User: What surface of the target does this nanobody cover? The target is a DUF2442 domain-containing protein from Selenomonas, possibly a single domain of it.

Target: MLSIKINKVIPMDDMKLLVFFENGSVKQFDVGALSKDCPEFEVLRDPAIFQCVEVEPGGYGIAWNDELDCSEGELWENSIDISSK

Starting binder: EVQLVESGGGLVQPGGSLTLSCAASGSISGAELLAWYRQAPGKKRELVAGILWDDQIFYMDSVKGRFTISRDNAKNSVYLQMNSLRAEDTAVYYCTATTGNDGPYVYLRYWGQGTLVTVSS

The predicted pose of the binder on its target:
């Protein structure tokens, strides 16, 4: 399966992310739902940590710090599509 | 700091239309995201539509085809045209602006006080 690189990520309200892929797709990812299944993500309930998300070099994932990241594939497969105009 | 004030909410019948306006106290031309959220009673706030820094527009599927977001940078205003309204569109609608700050990887989000839209026969 070909990997779609991430262009930009914007932290949103309620532990959600807007994820912008190089192919023009925009998706919403629910980190809050992820944290329920993965306790290591509970620290992201702190907005000061959550807002620090950035796209990793190369566009193959996002990271909040050295310990917490999420791959482009996980974001692509587990996000809700948002239609562009 | 940017202050946002929503207006245009009201009572409307199903199938009706409303235009919401959001006036900003400062420039919104550089915002990373301009968006509308809504919150129905007893539910979490949800994203409705947005305009990105590069003018790309997006809508959640529940409103696509019925709602239109736009902006007027000269008036520092954002608009939401709502057509074909349904009972499930009843909510308080909030305008938001997401901006970067002087530090890397820090986003600031400003919220209006909200304007109530009630869709009822």
């Amino acid at each position: 399966m070909l990997s779609i690189k991430i262009n930009k990520v914007i932290p949103m309200d309620d532990m959600k992310l807007l994820v912008f892929f190089e192919n023009g797709s925009v998706k919403q990812f629910d980190v809050g739902a992820l944290s329920k299944d993965c306790p290591e993500f509970e620290v992201l309930r702190d907005p000061a940590i959550f807002q620090c998300v950035e796209v990793e070099p190369g566009g193959y994932g996002i990271a909040w710090n050295d310990e917490l990241d999420c791959s482009e594939g996980e974001l692509w497969e587990n996000s809700i599509d948002i239609s562009s105009k | 700091e940017v202050q946002l004030v929503e207006s245009g909410g009201g009572l409307v019948q199903p199938g009706g239309s409303l235009t919401l306006s959001c006036a900003a106290s400062g420039s919104i031309s550089g915002a990373e995201l301009l968006a509308w959220y809504r919150q129905a009673p007893g539910k979490k706030r949800e994203l409705v539509a947005g305009i990105l820094w590069d003018d790309q527009i997006f809508y959640m599927d529940s409103v696509k085809g019925r709602f239109t977001i736009s902006r007027d940078n000269a008036k520092n205003s954002v608009y939401l045209q709502m057509n074909s309204l349904r009972a499930e569109d009843t909510a308080v609608y909030y305008c938001t602006a997401t901006t970067g700050n002087d530090g890397p990887y820090v986003y600031l989000r400003y919220w209006g006080q909200g304007t109530l839209v009630t869709v009822s026969s």

Model: It covers a largely hydrophobic strand surface with charged edges. Numbered sequentially along each chain, not by an antibody scheme, binder L33, Y37 and L47 surround target M12, while binder L52 and F58 cover target L18, F20 and I82. Binder E32, K44 and R45 form salt bridges with target K8, D14 and D13, respectively. All structures and binding changes here are computed, not measured.

User: Each trial is compared with the best design so far, the reference. Is Y107W+R109V expected to keep, gain or lose binding?

Model: Likely to keep it, and the reference stays. In CDR3, tryptophan extends the tyrosine's contact with target P11 to I10 and Q51. Valine gives up the arginine's hydrogen bond to the target's P11 backbone and its contact with M12, so a gain may offset a loss.

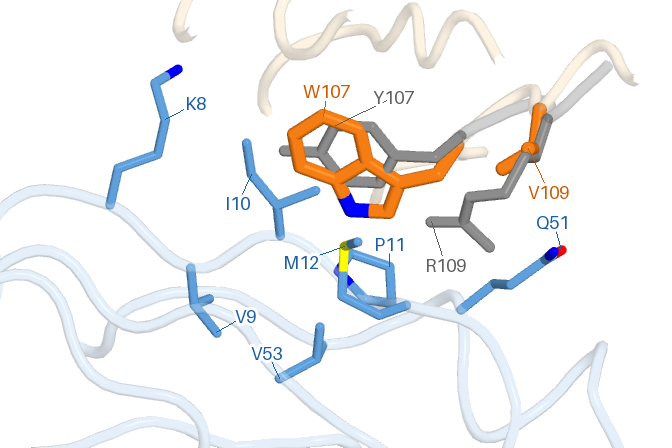
Y107W+R109V near target I10, P11, M12 and Q51, with old side chains gray, new ones orange and target residues blue. Only one of the repeated predictions is pictured each time, with dashes for its possible hydrogen bonds; the description keeps to bonds found in a majority of the models.

User: Does E32W+Y107H improve or worsen binding?

Model: It is predicted to worsen it. The variant cannot be placed reliably, so its contacts are unknown. Removing the CDR1 salt bridge to target K8 may hurt, as may shrinking the ring against target P11.

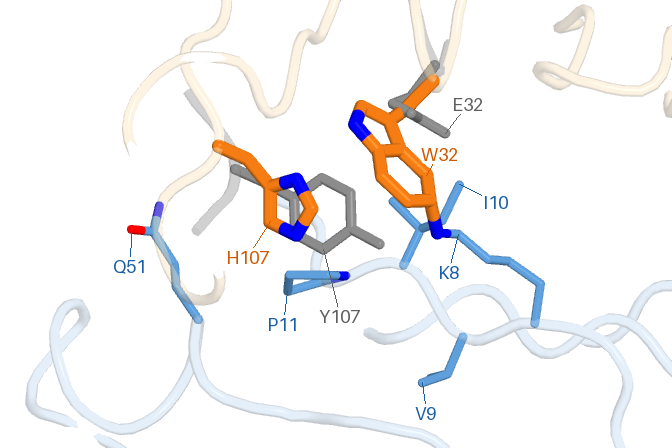
E32W+Y107H near target K8, P11 and Q51.

User: If L33N+I57V were made, would it lose grip?

Model: Yes, its predicted grip loosens, and its position is uncertain. Binder L33 in CDR1 lies against target M12, a greasy neighbor that probably suits asparagine poorly. Binder I57 in CDR2 only grazes target S84 and K85, though its edit may contribute.

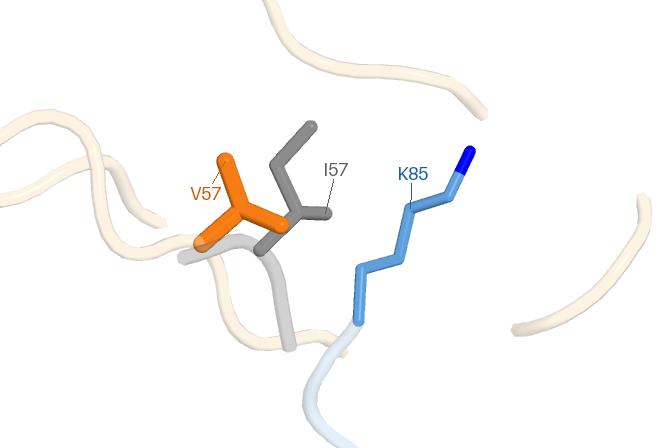
I57V beside target K85.

User: True or false: W53N+F58N would boost affinity.

Model: False; predicted affinity goes down, with no dependable binding geometry. In CDR2, W53 rests against target K8, and F58 against target L18 and I82. Small polar asparagines probably cannot replace that nonpolar cover.

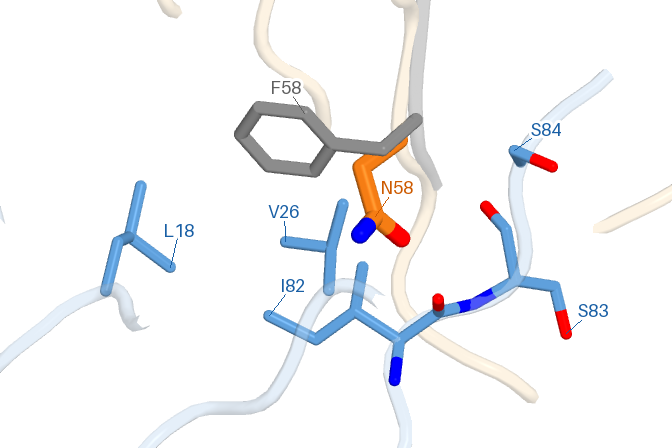
F58N laid onto the reference pose, near target L18, V26 and I82.

User: Should Y107L+R109V keep, gain or lose binding?

Model: Likely to lose it. No trustworthy arrangement emerges, but this variant differs from the neutral Y107W+R109V only at binder position 107. Alongside V109, then, tryptophan is favored over leucine, perhaps because a broad ring covers the area around target P11 better.

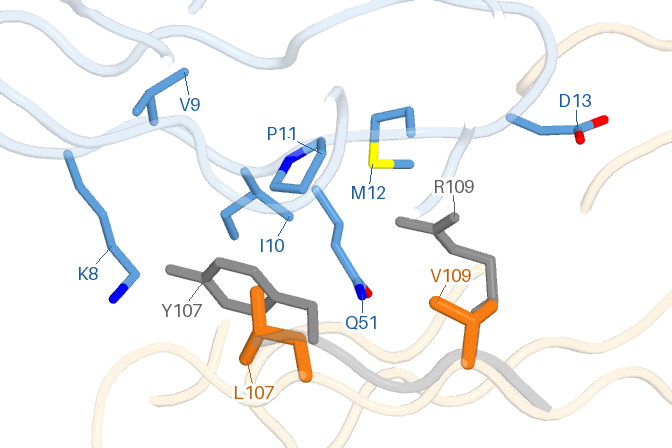
Y107L+R109V laid onto the reference pose, near target P11, M12 and Q51.

User: Can you tell me whether L52M+F58D+Y107L improves or worsens binding?

Model: Worsens it, by prediction, and leaves the new contacts unresolved. The edits alter the partner of target F20, put a charge beside hydrophobic target L18 and I82, and remove the ring on target P11. Any of these could be responsible.

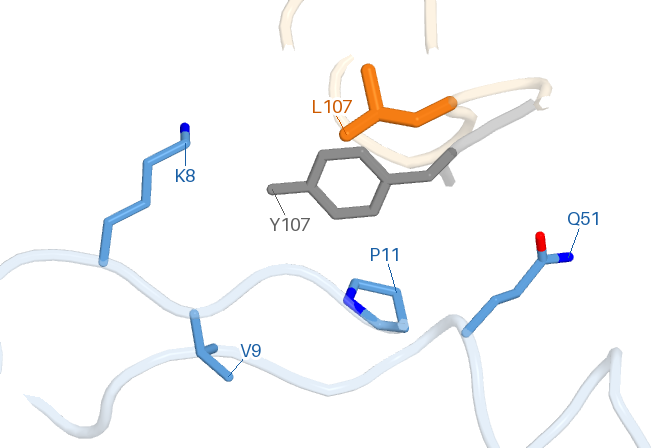
Y107L laid onto the reference pose, near target V9, P11 and Q51.

User: Would G100Y+R109I lose grip on the target?

Model: No, its modelled grip tightens, and it becomes the reference. In CDR3, Y100 hydrogen-bonds to target E54, where glycine has no lasting contact. I109 drops the bond to the target's P11 backbone but stays against M12, a fitting partner for a hydrophobic side chain. Elsewhere, binder Y37 trades target M12 for a hydrogen bond to the D13 backbone, and binder W53 and V106 reach target I10 and Q51, respectively.

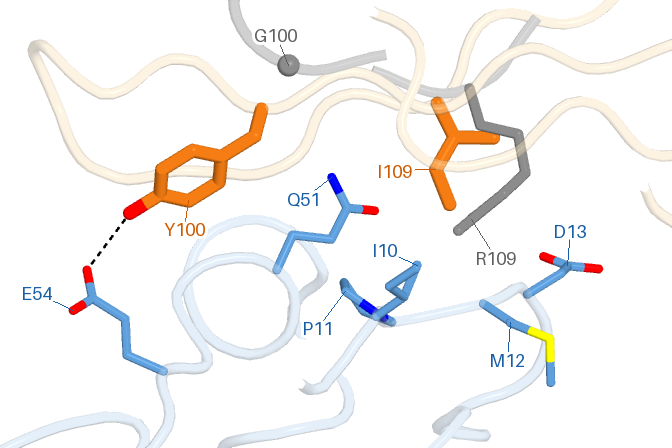
G100Y+R109I near target P11, M12 and E54.

User: True or false: Y107L+L108Q would raise affinity.

Model: False; predicted affinity falls sharply, and no reliable placement emerges. In this reference, binder Y107 lies against target I10, P11 and Q51 and hydrogen-bonds to the V9 backbone, while its own backbone bonds to Q51. Binder L108 only brushes target Q51, so losing the tyrosine is the likelier cause.

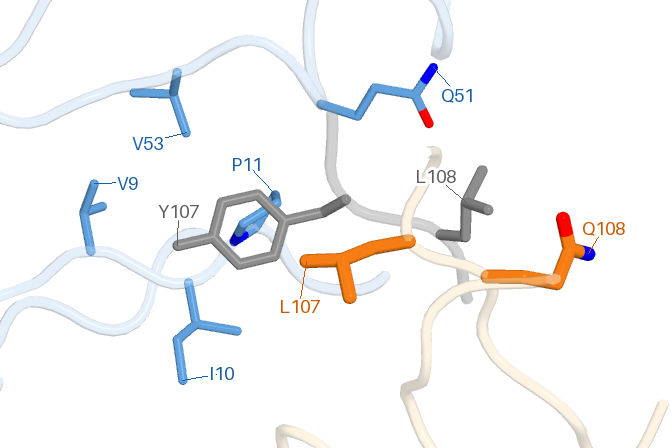
Y107L+L108Q near target V9, I10, P11 and Q51.

User: Is I57V+Y107R+I109T expected to keep, gain or lose binding?

Model: Likely to lose it. Binder V57 reaches target K85, and R107 bonds to the target's V9 and V53 backbones, but it keeps only P11 of the tyrosine's packing partners. T109 leaves target M12, and binder Y100 loses its bond to target E54. The new contacts apparently cannot repay those losses.

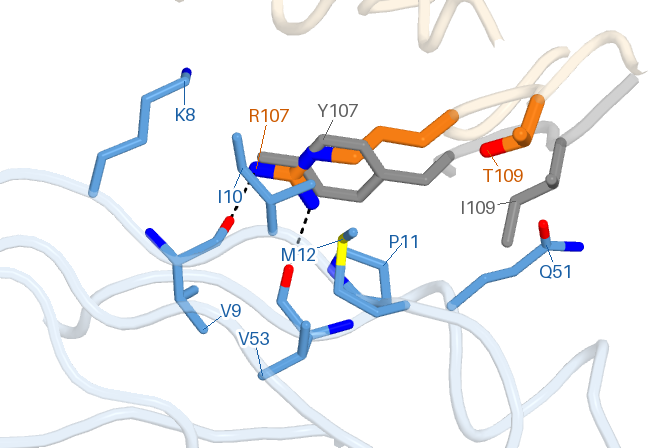
Y107R+I109T near target V9, P11, M12 and V53.

User: Does L52T+I57T+Y107W improve or worsen binding?

Model: It improves predicted binding and becomes the reference. W107 keeps the contacts with target I10, P11 and Q51, and hydrogen-bonds to the backbone of target V53 instead of V9. T52 stays against target F20, and the T57 backbone bonds to target S84. Binder L33 and T98 also meet target I10, while binder K64 loses its hold on target S83 and K85. No single edit can take the credit.

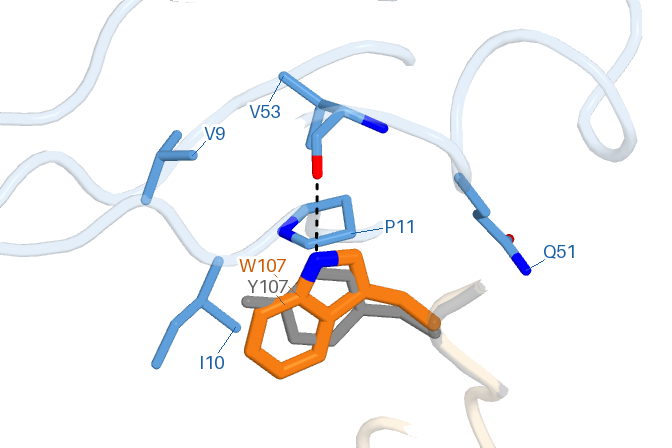
Y107W near target I10, P11, Q51 and V53.

User: If E32Y+V106I+W107H+L108Y were made, would it lose grip?

Model: Yes, its grip is expected to loosen greatly. Y32 forfeits the salt bridge to target K8. I106 only skims target Q51, whereas valine sits against Q51 and C52. H107 retains just target P11, without the tryptophan's hydrogen bonds, and Y108 loses the leucine's faint touch on target Q51. Both CDR1 and CDR3 seem to lose anchorage.

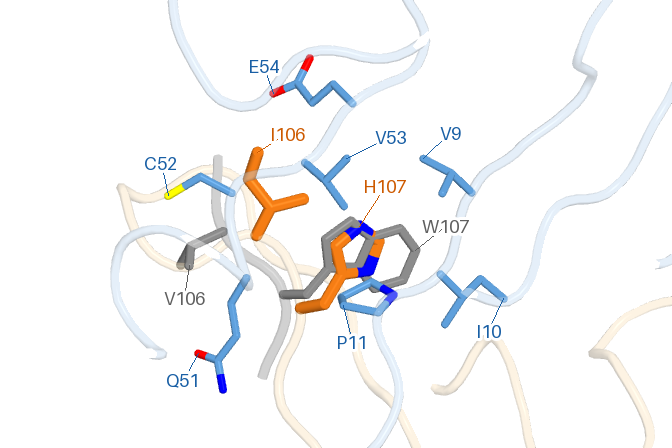
V106I+W107H near target P11, Q51, C52 and V53.

User: True or false: D55G+Y59F+T98S+Y105R would boost affinity.

Model: True, predicted affinity goes up, making this the reference. In CDR3, R105 forms a salt bridge with target E54, which the tyrosine hardly reaches in the preceding reference. That pairing is a plausible cause, though it is not isolated. Binder position 55 stays out of contact, 59 remains marginal, and S98 eases away from target I10. Binder Q56 gains a bond to the target's G24 backbone, and binder Y37 regains target M12.

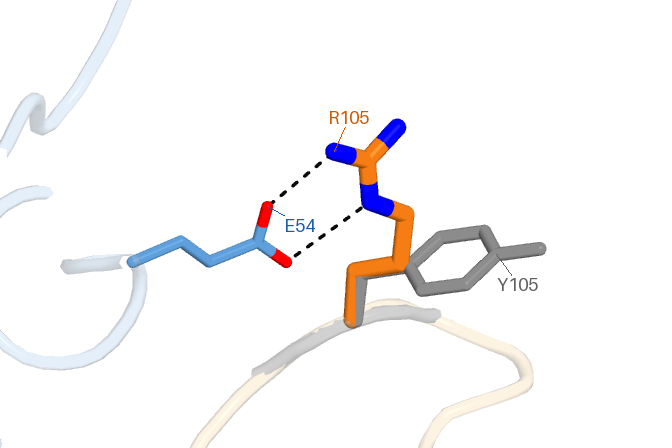
Y105R beside target E54.

User: Should W53N+F59Y keep, gain or lose binding?

Model: Likely to keep it, so the reference stands. Before and after, binder position 53 only grazes target K8, and 59 only grazes target I82 and S84. This tolerance points toward F58N as the trouble in W53N+F58N, although W53 has a closer contact in the starting design.

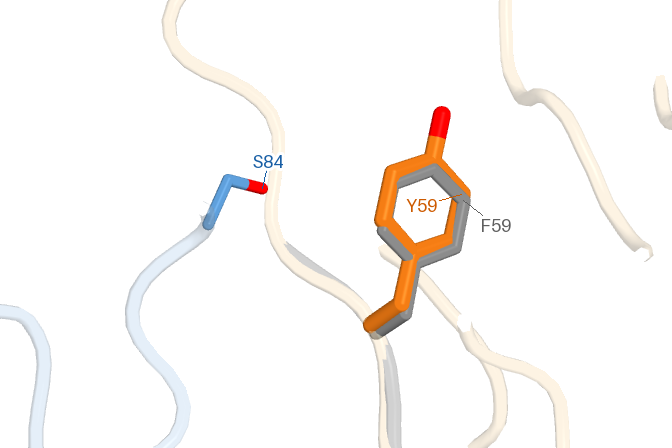
F59Y beside target S84.

User: Does F58S+Y100H+W107S improve or worsen binding?

Model: It is predicted to worsen it severely. S58 keeps target V26 and I82 but loses L18 and F20. H100 lacks the bond to target E54, and S107 holds none of the tryptophan's contacts. The salt bridges from binder E32 and K44 also vanish, and although binder D54 picks up target K8, that appears to be poor compensation.

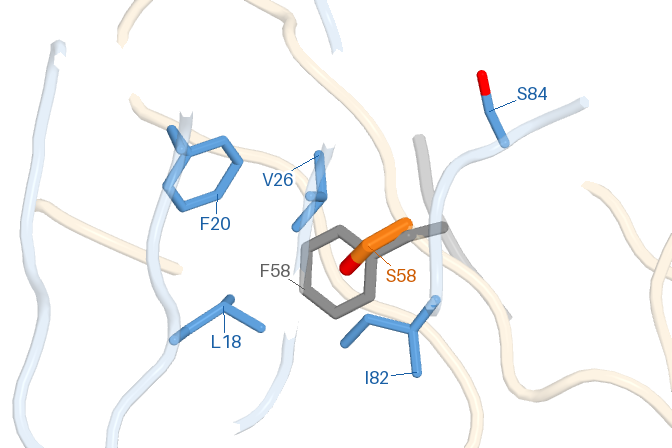
F58S near target L18, F20, V26 and I82.

User: Would D102R+I109M lose grip?

Model: No, its computed grip tightens, and it becomes the reference. M109 lies against target M12 as isoleucine does, and CDR3 position 102 has no lasting contact either way. Binder Q56 gains target F20, binder F59 pairs backbones with target I82, and binder L47 leaves target M12. Flexible methionine may fit better, but the contacts do not clearly explain the gain.

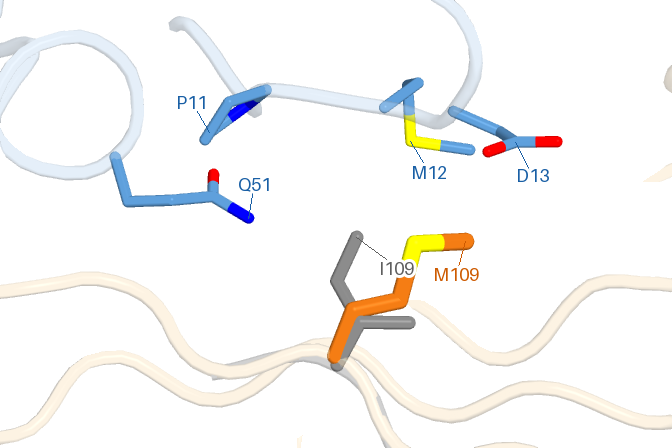
I109M near target P11, M12 and D13.

User: True or false: F58R+S98A would raise affinity.

Model: False; predicted affinity drops. R58 keeps target V26 and I82, reaches S84 and bonds to the G24 backbone, but abandons target L18 and F20. Binder Q56 loses target F20 and G24, and binder L33 loses target I10. Binder position 98 is peripheral with either residue, so replacing the ring on a hydrophobic patch with a charge is the likelier cost.

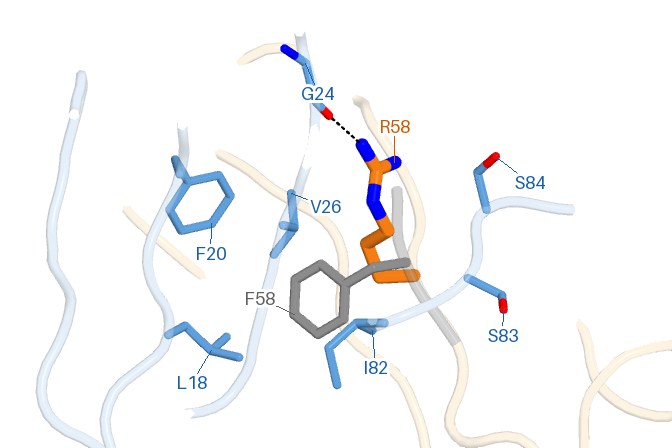
F58R near target L18, F20, G24, V26 and I82.

User: Which design is best overall?

Model: The current reference, which has a confidently modelled interface and is predicted to bind far better than the start. It carries L52T+D55G+I57T+Y59F+T98S+G100Y+D102R+Y105R+Y107W+R109M.

Final binder: EVQLVESGGGLVQPGGSLTLSCAASGSISGAELLAWYRQAPGKKRELVAGITWDGQTFFMDSVKGRFTISRDNAKNSVYLQMNSLRAEDTAVYYCTASTYNRGPRVWLMYWGQGTLVTVSS

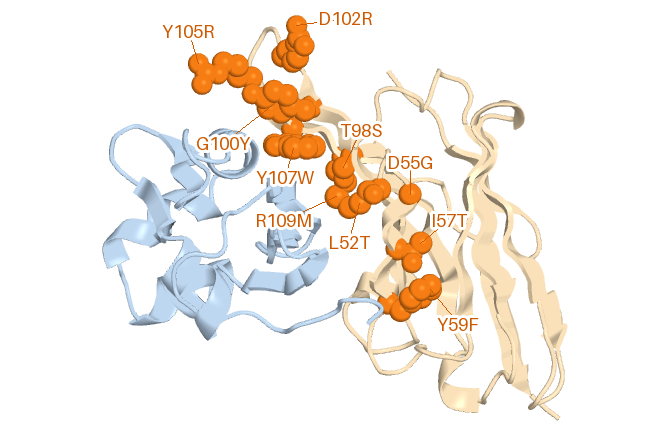
The whole final complex, with the target pale blue, the binder pale orange and side chains that differ from the start as orange spheres.

User: What does this target want from a binder?

Model: The predictions favor two aromatic anchors: phenylalanine at binder position 58 over target L18, F20, V26 and I82, and tryptophan or tyrosine at 107 against target I10, P11 and Q51. Around target M12 they favor nonpolar surface, supplied by binder L33, Y37 and methionine or isoleucine at 109.

At the edges they favor complementary partners: binder Y100 and R105 for target E54, and binder E32 for target K8. The framework salt bridges from K44 and R45 persist in the best design, though no edit tests them. Binder positions 53 and 59 look tolerant where their side chains hardly engage.

Because the edits come in groups, individual contributions remain inferences. Still, the predictions argue against small polar or charged residues at binder position 58, against leucine, histidine, serine or arginine at 107, and against trading E32 for an aromatic ring or L33 for asparagine.